# Antibody Fv designs against an ABM domain-containing protein

Target, an ABM domain-containing protein: MLTRVVRMTFQEDKVEEFLENFHANKEKIRNFPGCHHLELWQDENFKNIFMTYSFWDDEAALNQYRDSELFKSVWAVTKPLFAEKPSAFSAKKMVELP

Starting Fv, numbered sequentially along each chain: VH: QVQLVQSGAEVKKPGASVKVSCKASGYIFTIYGIHWVRQAPGQGLEWMGRIFIIIDWPKYAPRLQDRVTMTRDTSTSTVYMELSSLRSEDTAVYYCARINFLPPLGEDVWGQGTTVTVSS VL: DVVMTQSPLSLPVTLGQPASISCKSSQSLVNNGGDNDLNWFQQRPGQSPRRLIYKASNRFSGVPDRFSGSGSGTDFTLKISRVEAEDVGVYYCMQMLQFPYTFGQGTRLEIK

Co-folded model of the target and the binder:
Amino acid sequence: MLTRVVRMTFQEDKVEEFLENFHANKEKIRNFPGCHHLELWQDENFKNIFMTYSFWDDEAALNQYRDSELFKSVWAVTKPLFAEKPSAFSAKKMVELP
Amino acid sequence: QVQLVQSGAEVKKPGASVKVSCKASGYIFTIYGIHWVRQAPGQGLEWMGRIFIIIDWPKYAPRLQDRVTMTRDTSTSTVYMELSSLRSEDTAVYYCARINFLPPLGEDVWGQGTTVTVSS
Amino acid sequence: DVVMTQSPLSLPVTLGQPASISCKSSQSLVNNGGDNDLNWFQQRPGQSPRRLIYKASNRFSGVPDRFSGSGSGTDFTLKISRVEAEDVGVYYCMQMLQFPYTFGQGTRLEIK
Repeated sequence: MLTRVVRMTFQEDKVEEFLENFHANKEKIRNFPGCHHLELWQDENFKNIFMTYSFWDDEAALNQYRDSELFKSVWAVTKPLFAEKPSAFSAKKMVELP
Repeated sequence: QVQLVQSGAEVKKPGASVKVSCKASGYIFTIYGIHWVRQAPGQGLEWMGRIFIIIDWPKYAPRLQDRVTMTRDTSTSTVYMELSSLRSEDTAVYYCARINFLPPLGEDVWGQGTTVTVSS
Repeated sequence: DVVMTQSPLSLPVTLGQPASISCKSSQSLVNNGGDNDLNWFQQRPGQSPRRLIYKASNRFSGVPDRFSGSGSGTDFTLKISRVEAEDVGVYYCMQMLQFPYTFGQGTRLEIK
């Protein structure tokens, strides 16, 4: 199980467009083959900073999503809305406590 | 169907405040913003600001930011716009609107307008 | 603030004839994606505004194809190919590139 985190900083007047696009596509992303979890986070201090938190079968499953027409269409709307370059990383869960 | 229904007309004296309500129905209230636009008699449209509901995030036009407050009540699906220190030039019709930033996915929705008259 | 300037402010038109409305912005409306964040609104007498055109040239669903938008950067045009009686009202351009969002002064279209 691969954990993927993407952190995005939006132009303040473009946050509404980002959120509309996310809400329009969140179910398609969550149901994409190999996706097991999807959350959207907002930074506690900066209203224009958001993170996606998602679980994938493995790196191959994540790359299949990132190469998909779904991702390309979502990203084409999202990318112009950034105030700065996003950051992202993948991680493996080492420990989980009840 | 998607609707925005505003509170009724108001008559106010200079220096008072007015609070206009905008009740939403027919859609998921919390995932959209509500914008406020006003129109003085015989004049054009002026954007006053918006509040983004789920994150409780108002943004105001700089001309009005020291007098306007936008709030929401998610339990009643209602947005409020309050304008303080009223002046005669605040006499206008006040509209709330849900503006669609991804138009292929849906249309804008406008309230019916609320007339606010400021007179001595 | 981005200043939006419309011309003409009053537009009497004979039924069935074309109409053209100009809108100029004080700065470019091109966003980071290369689109122009320019909208056109119609306000019929006694009604709330209605958006006709988004991103300079795209019609909203249900907007008649006699309405078309064009232009880029700072210069934009709304055209009505054949004016109908129901087109009477005031037309506004609006930029949505940056806060505060701003409208042009409006163009009153009337049938003469």

All structures and binding outcomes here are computed, not measured.

## Loops around target D13, E16 and P80

Problem: Is light-chain Q98A bad news for predicted binding?

Solution: No, neither good nor bad. Glutamine and alanine both only graze target D13, so this CDR-L3 side chain probably contributes little. The template, meaning the best design so far, remains the starting Fv.

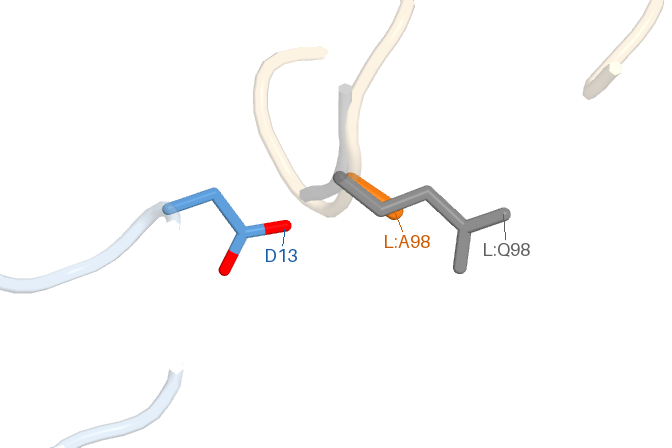
Light-chain Q98A beside target D13, with the old side chain gray, the new one orange and the target blue. These views use one predicted model apiece and draw its polar contacts as dashes; the description keeps to bonds found in a majority of the models.

Problem: With heavy-chain I55N and light-chain K55N and F99Y, is the binder predicted to become less sticky?

Solution: Yes, far less sticky. In the template, heavy-chain I55 rests against target Q42, light-chain K55 forms a salt bridge with target E17, and light-chain F99 lies against target D13. This design cannot be placed reliably on the target, and no single mutation can be blamed.

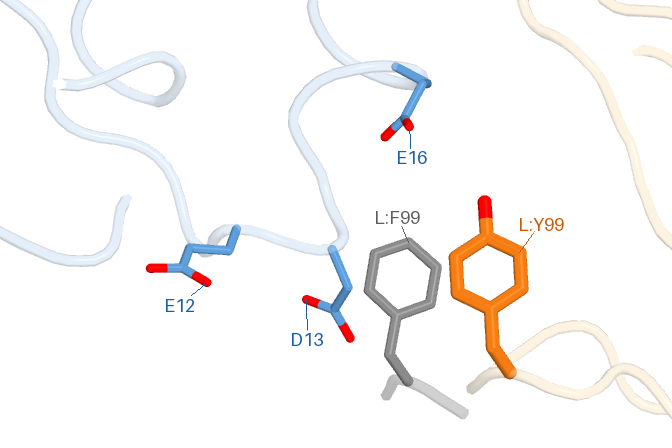
Light-chain F99Y near target E12, D13 and E16.

Problem: True or false: heavy-chain G33N and W57P with light-chain L97E would boost predicted affinity.

Solution: False; it falls steeply, and the binding geometry is unresolved. Proline removes the large CDR-H2 ring covering target E12, V15 and K47. Asparagine may crowd target E16, and glutamate adds charge where light-chain L97's backbone bonds to target K14. Any of these could contribute.

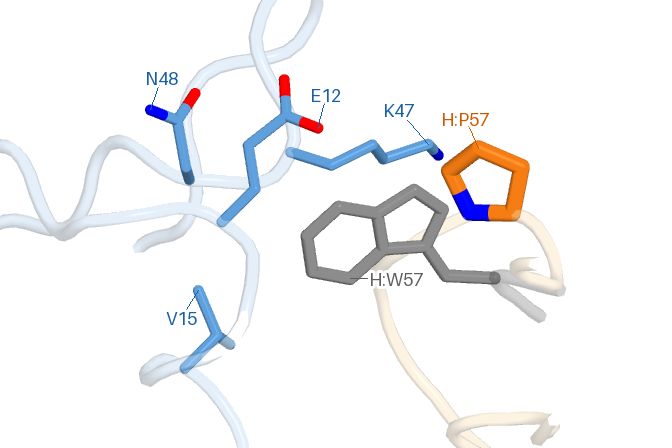
Heavy-chain W57P, laid onto the template's pose, with target E12, V15, K47 and N48.

Problem: Assume light-chain N32K is introduced. Is binding predicted to drop?

Solution: No, it is predicted to stay about level, and the template is kept. The CDR-L1 asparagine touches target P80 and hydrogen-bonds to its backbone. Lysine touches target Q11 and P80 and bonds to the F82 backbone instead, apparently an even trade.

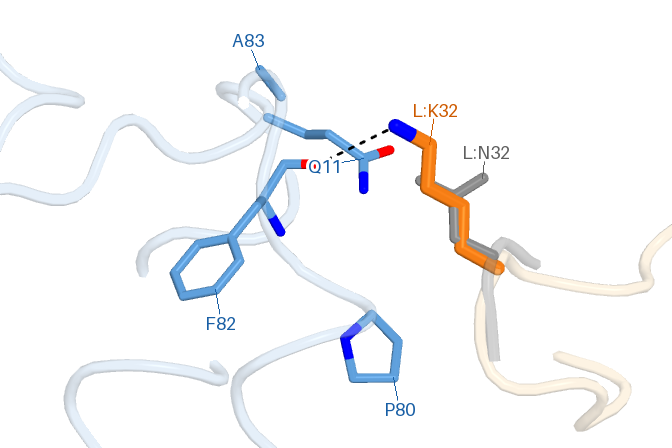
Light-chain N32K among target Q11, P80, F82 and A83.

Problem: May I ask whether heavy-chain F52R is bad news for modelled binding?

Solution: Yes, very bad news. This CDR-H2 phenylalanine sits against target E16 and L19, while the arginine design has no dependable placement. Despite the nearby acid, the spot seems to favor a nonpolar side chain, perhaps because heavy-chain R50 already pairs with target E16.

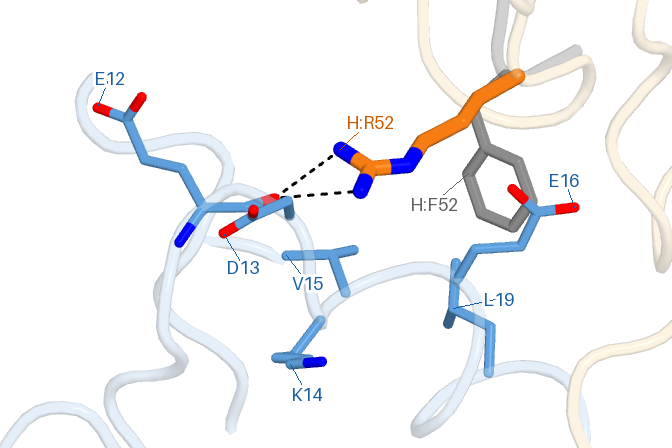
Heavy-chain F52R facing target E12 through E16 and L19.

Problem: With heavy-chain G33P, is the binder expected to become less sticky?

Solution: Yes, much less. The CDR-H1 glycine only skims target E16, and the proline design's contacts are uncertain. Proline's rigid ring may distort the loop or need room that is unavailable.

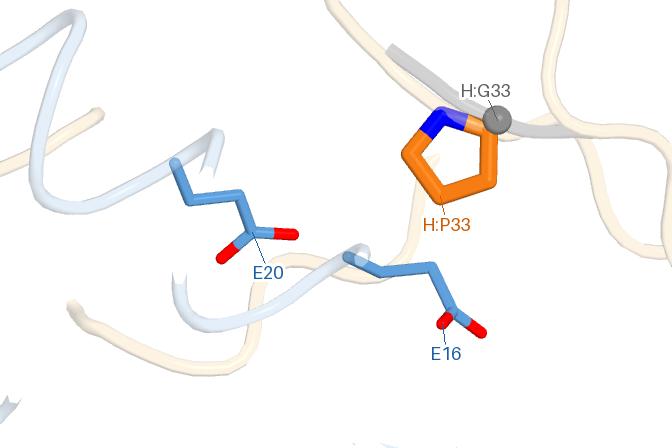
Heavy-chain G33P near target E16 and E20.

## CDR-H1 and the surrounding loops

Problem: True or false: heavy-chain I31E would boost predicted affinity.

Solution: True, it rises greatly, and this design becomes the template. Isoleucine leans on target H23. Glutamate keeps that contact and adds a salt bridge to target K26, and this charge pairing probably drives the gain. Elsewhere, heavy-chain H35 settles against target E16, and heavy-chain F52 against target V15.

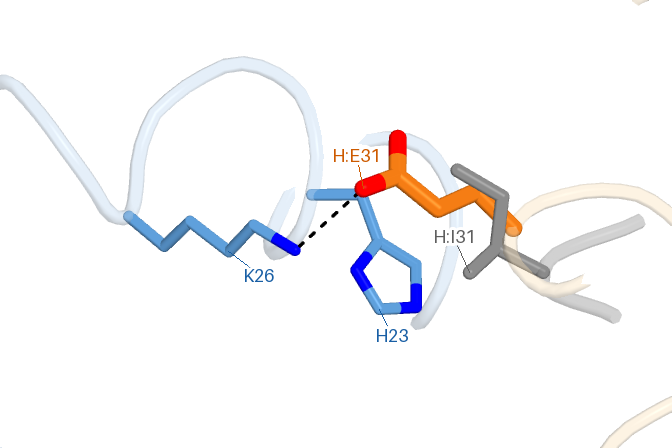
Heavy-chain I31E beside target H23 and K26.

Problem: Assume heavy-chain E31Q and light-chain N32L and L97Y are introduced. Is binding predicted to drop?

Solution: Yes, sharply. Glutamine lacks the charge that pairs with target K26. The light-chain mutations alter the contact with target P80 and add bulk near D13 and K14. Without a trustworthy structure, the causes cannot be separated.

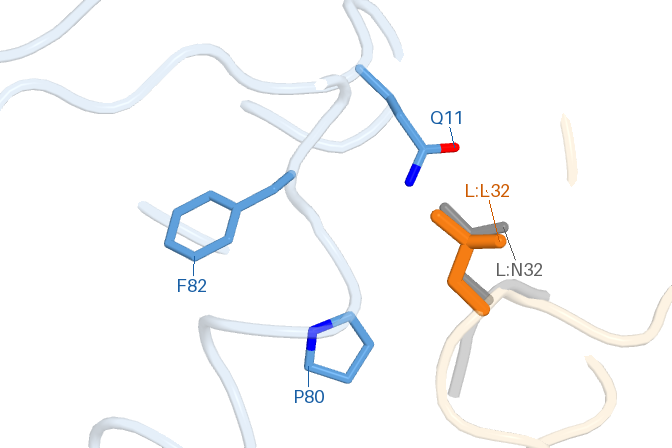
Light-chain N32L near target Q11, P80 and F82.

Problem: Is heavy-chain N100V bad news for computed binding?

Solution: No, it makes little difference. Either CDR-H3 side chain merely brushes target E20. Heavy-chain R50 regains its salt bridge with target E16, without evident benefit, and the template stays.

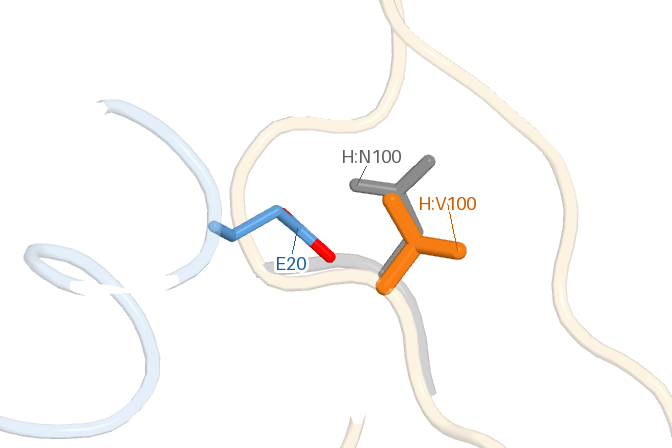
Heavy-chain N100V beside target E20.

Problem: With heavy-chain G33Y and light-chain K55L and Y101F, is the binder predicted to become less sticky?

Solution: Yes, far less. In the template these positions only graze target E16, E17 and D13, respectively, and the new contacts are unknown. Crowding by tyrosine in place of glycine is plausible, but this design does not isolate it.

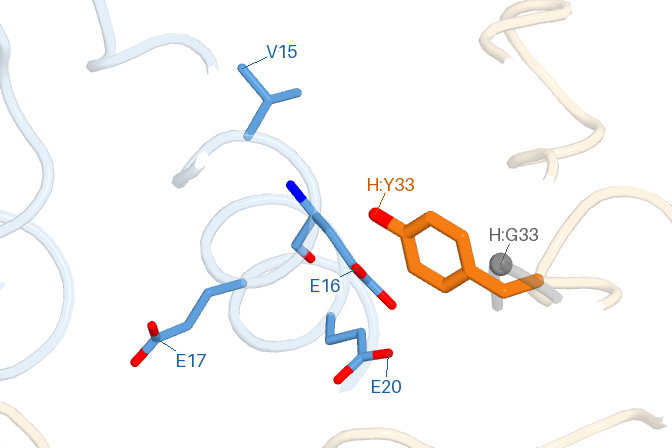
Heavy-chain G33Y near target V15, E16, E17 and E20.

Problem: True or false: heavy-chain G33A with light-chain N32K and G33A would boost predicted affinity.

Solution: False; it goes down. The heavy-chain alanine presses on target E16 and the light-chain alanine on target P80, where the glycines hardly reach. Lysine again finds target Q11 and F82. However, heavy-chain Y32 and F101 lose their packing against target E20, as does heavy-chain H35 against E16. Since N32K alone is neutral on the earlier template, the added methyl groups are likelier causes.

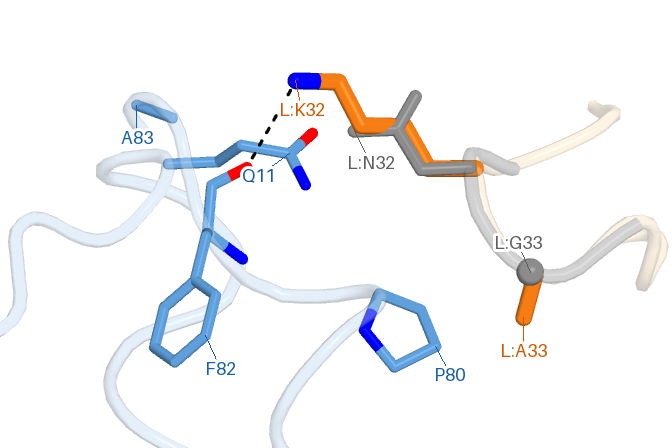
Light-chain N32K and G33A with target Q11, P80, F82 and A83.

Problem: Assume heavy-chain F101L and L102K and light-chain N32T are introduced. Is binding predicted to drop?

Solution: Yes, steeply. In the template, the two CDR-H3 residues cover target E16, E17, E20 and N21, with backbone hydrogen bonds to E20, while light-chain N32 touches target P80. No reliable arrangement emerges for this design. Burying lysine's charge could be costly, though the other mutations may matter too.

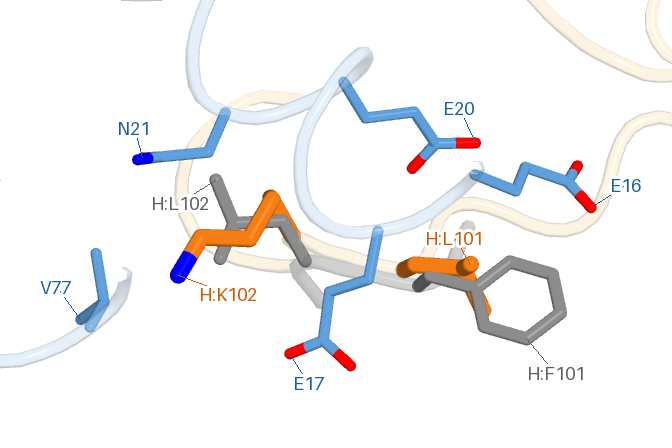
Heavy-chain F101L and L102K with target E16, E17, E20, N21 and V77.

Problem: May I ask whether heavy-chain E31D is bad news for predicted binding?

Solution: Yes, it is bad news. Aspartate keeps both the contact with target H23 and the salt bridge to K26, but heavy-chain L105 leaves target A24. Perhaps the shorter acid reaches its partner only by shifting the binder.

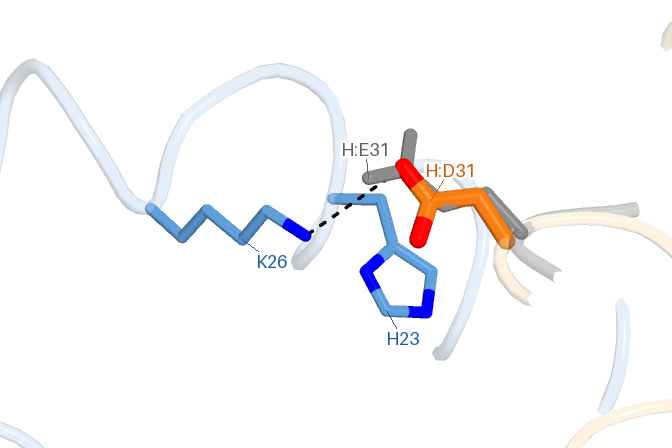
Heavy-chain E31D beside target H23 and K26.

## Heavy-chain loops along the target helix

Problem: With heavy-chain F52I and F101M and light-chain Q98K, is the binder predicted to become less sticky?

Solution: No, it becomes stickier, and all three mutations enter the template. Isoleucine keeps target V15 and E16 but gives up L19. Methionine preserves phenylalanine's contacts with target E16, E17 and E20, and lysine, like glutamine, only skims D13. Heavy-chain R50 pairs with target E16 and the heavy-chain I55 backbone bonds to target K47, while heavy-chain L105 loses target A24. Leaner nonpolar side chains may seat better, but no mutation earns the credit alone.

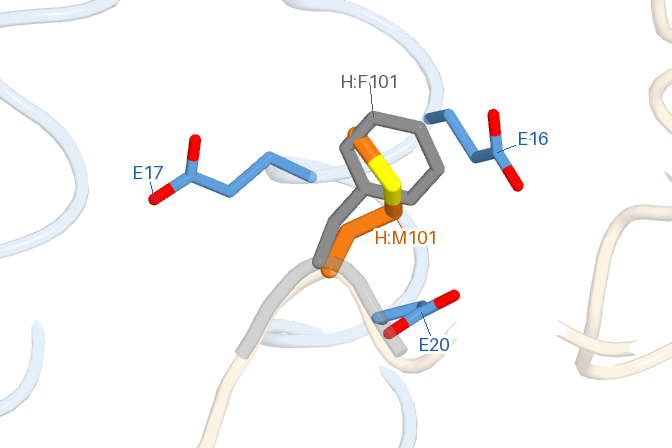
Heavy-chain F101M against target E16, E17 and E20.

Problem: True or false: heavy-chain I54E would boost predicted affinity.

Solution: True, it goes up, and the mutation joins the template. This CDR-H2 isoleucine scarcely reaches target L19 and H23. Glutamate lies against H23 and hydrogen-bonds to it, suggesting that the histidine suits a polar partner. Neighboring heavy-chain I55 also gains contact with target L19.

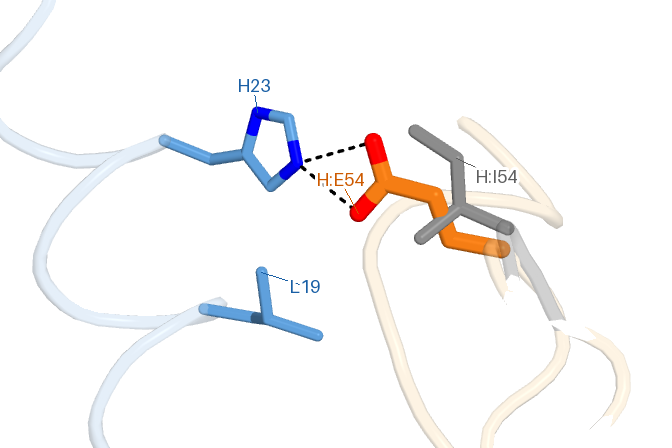
Heavy-chain I54E beside target L19 and H23.

Problem: Assume heavy-chain I55Y is introduced. Is binding predicted to drop?

Solution: Yes, it is predicted to drop. Isoleucine fits against target L19 and Q42. Tyrosine touches target Q42, K47 and F50 and hydrogen-bonds to Q42 and the K47 backbone, leaving L19 to heavy-chain I52. Heavy-chain E54, however, loses its packing with target H23, so the ring may cost its neighbor more than it adds.

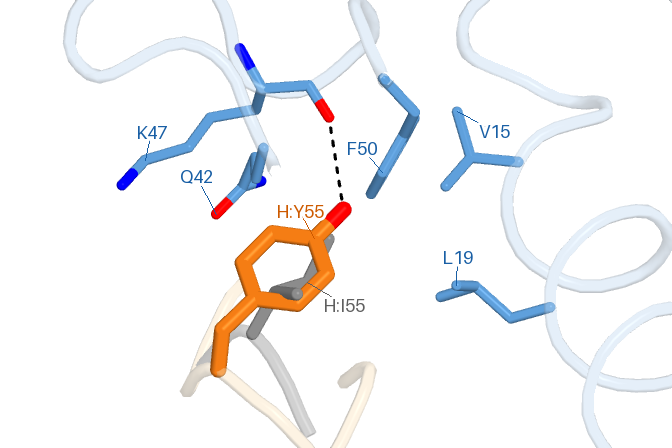
Heavy-chain I55Y among target V15, L19, Q42, K47 and F50.

Problem: Is heavy-chain G33H bad news for modelled binding?

Solution: Yes, it is bad news. Histidine contacts and hydrogen-bonds to target E20 and the E16 backbone, residues that glycine only grazes. Heavy-chain R50, L102 and L105 gain contacts too, but heavy-chain Y32, H35 and I55 lose their packing against target E20, E16 and L19, respectively. A side chain here appears to displace a better arrangement.

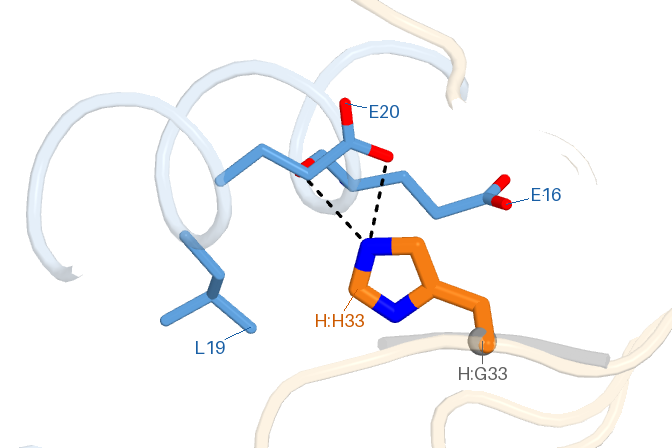
Heavy-chain G33H near target E16, L19 and E20.

## The whole interface

The best design carries heavy-chain I31E, F52I, I54E and F101M and light-chain Q98K. It is predicted to bind far better than the starting Fv, through a confidently modelled interface.

Its sequence: VH: QVQLVQSGAEVKKPGASVKVSCKASGYIFTEYGIHWVRQAPGQGLEWMGRIIIEIDWPKYAPRLQDRVTMTRDTSTSTVYMELSSLRSEDTAVYYCARINMLPPLGEDVWGQGTTVTVSS VL: DVVMTQSPLSLPVTLGQPASISCKSSQSLVNNGGDNDLNWFQQRPGQSPRRLIYKASNRFSGVPDRFSGSGSGTDFTLKISRVEAEDVGVYYCMQMLKFPYTFGQGTRLEIK

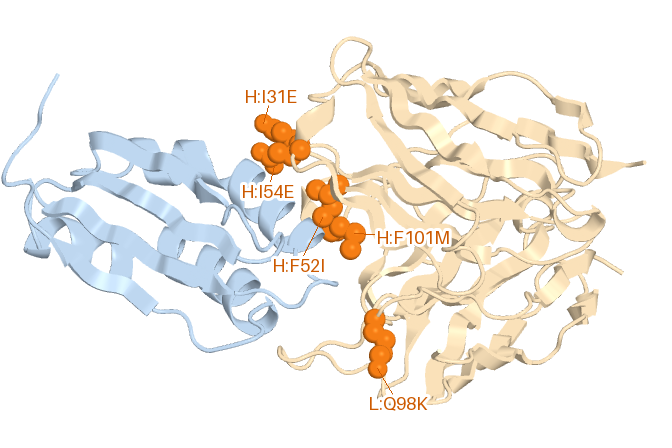
The final complex, with the target pale blue, the binder pale orange and side chains that differ from the start as orange spheres.

The predictions favor glutamates at heavy-chain 31 and 54, facing target K26 and H23. They also favor hydrophobic side chains at heavy-chain 52, 55, 57, 101 and 102, covering the helix from target V15 to N21 and nearby residues, though the evidence for the last three comes from combined mutations.

Around this core, the model pairs heavy-chain R50 and K59 with target E16 and E12, and light-chain D37 with target K14. Heavy-chain Y32 and H35 meet target E20 and E16. None of these is tested by mutation. Light-chain N32 and F99 add contacts with target P80 and D13.

The predictions favor keeping glycine at heavy-chain 33 and avoiding arginine at heavy-chain 52, tyrosine at 55 and the shorter acid at 31. Against this target, extra contacts seem to be a poor bargain when added bulk pushes neighboring residues off the helix.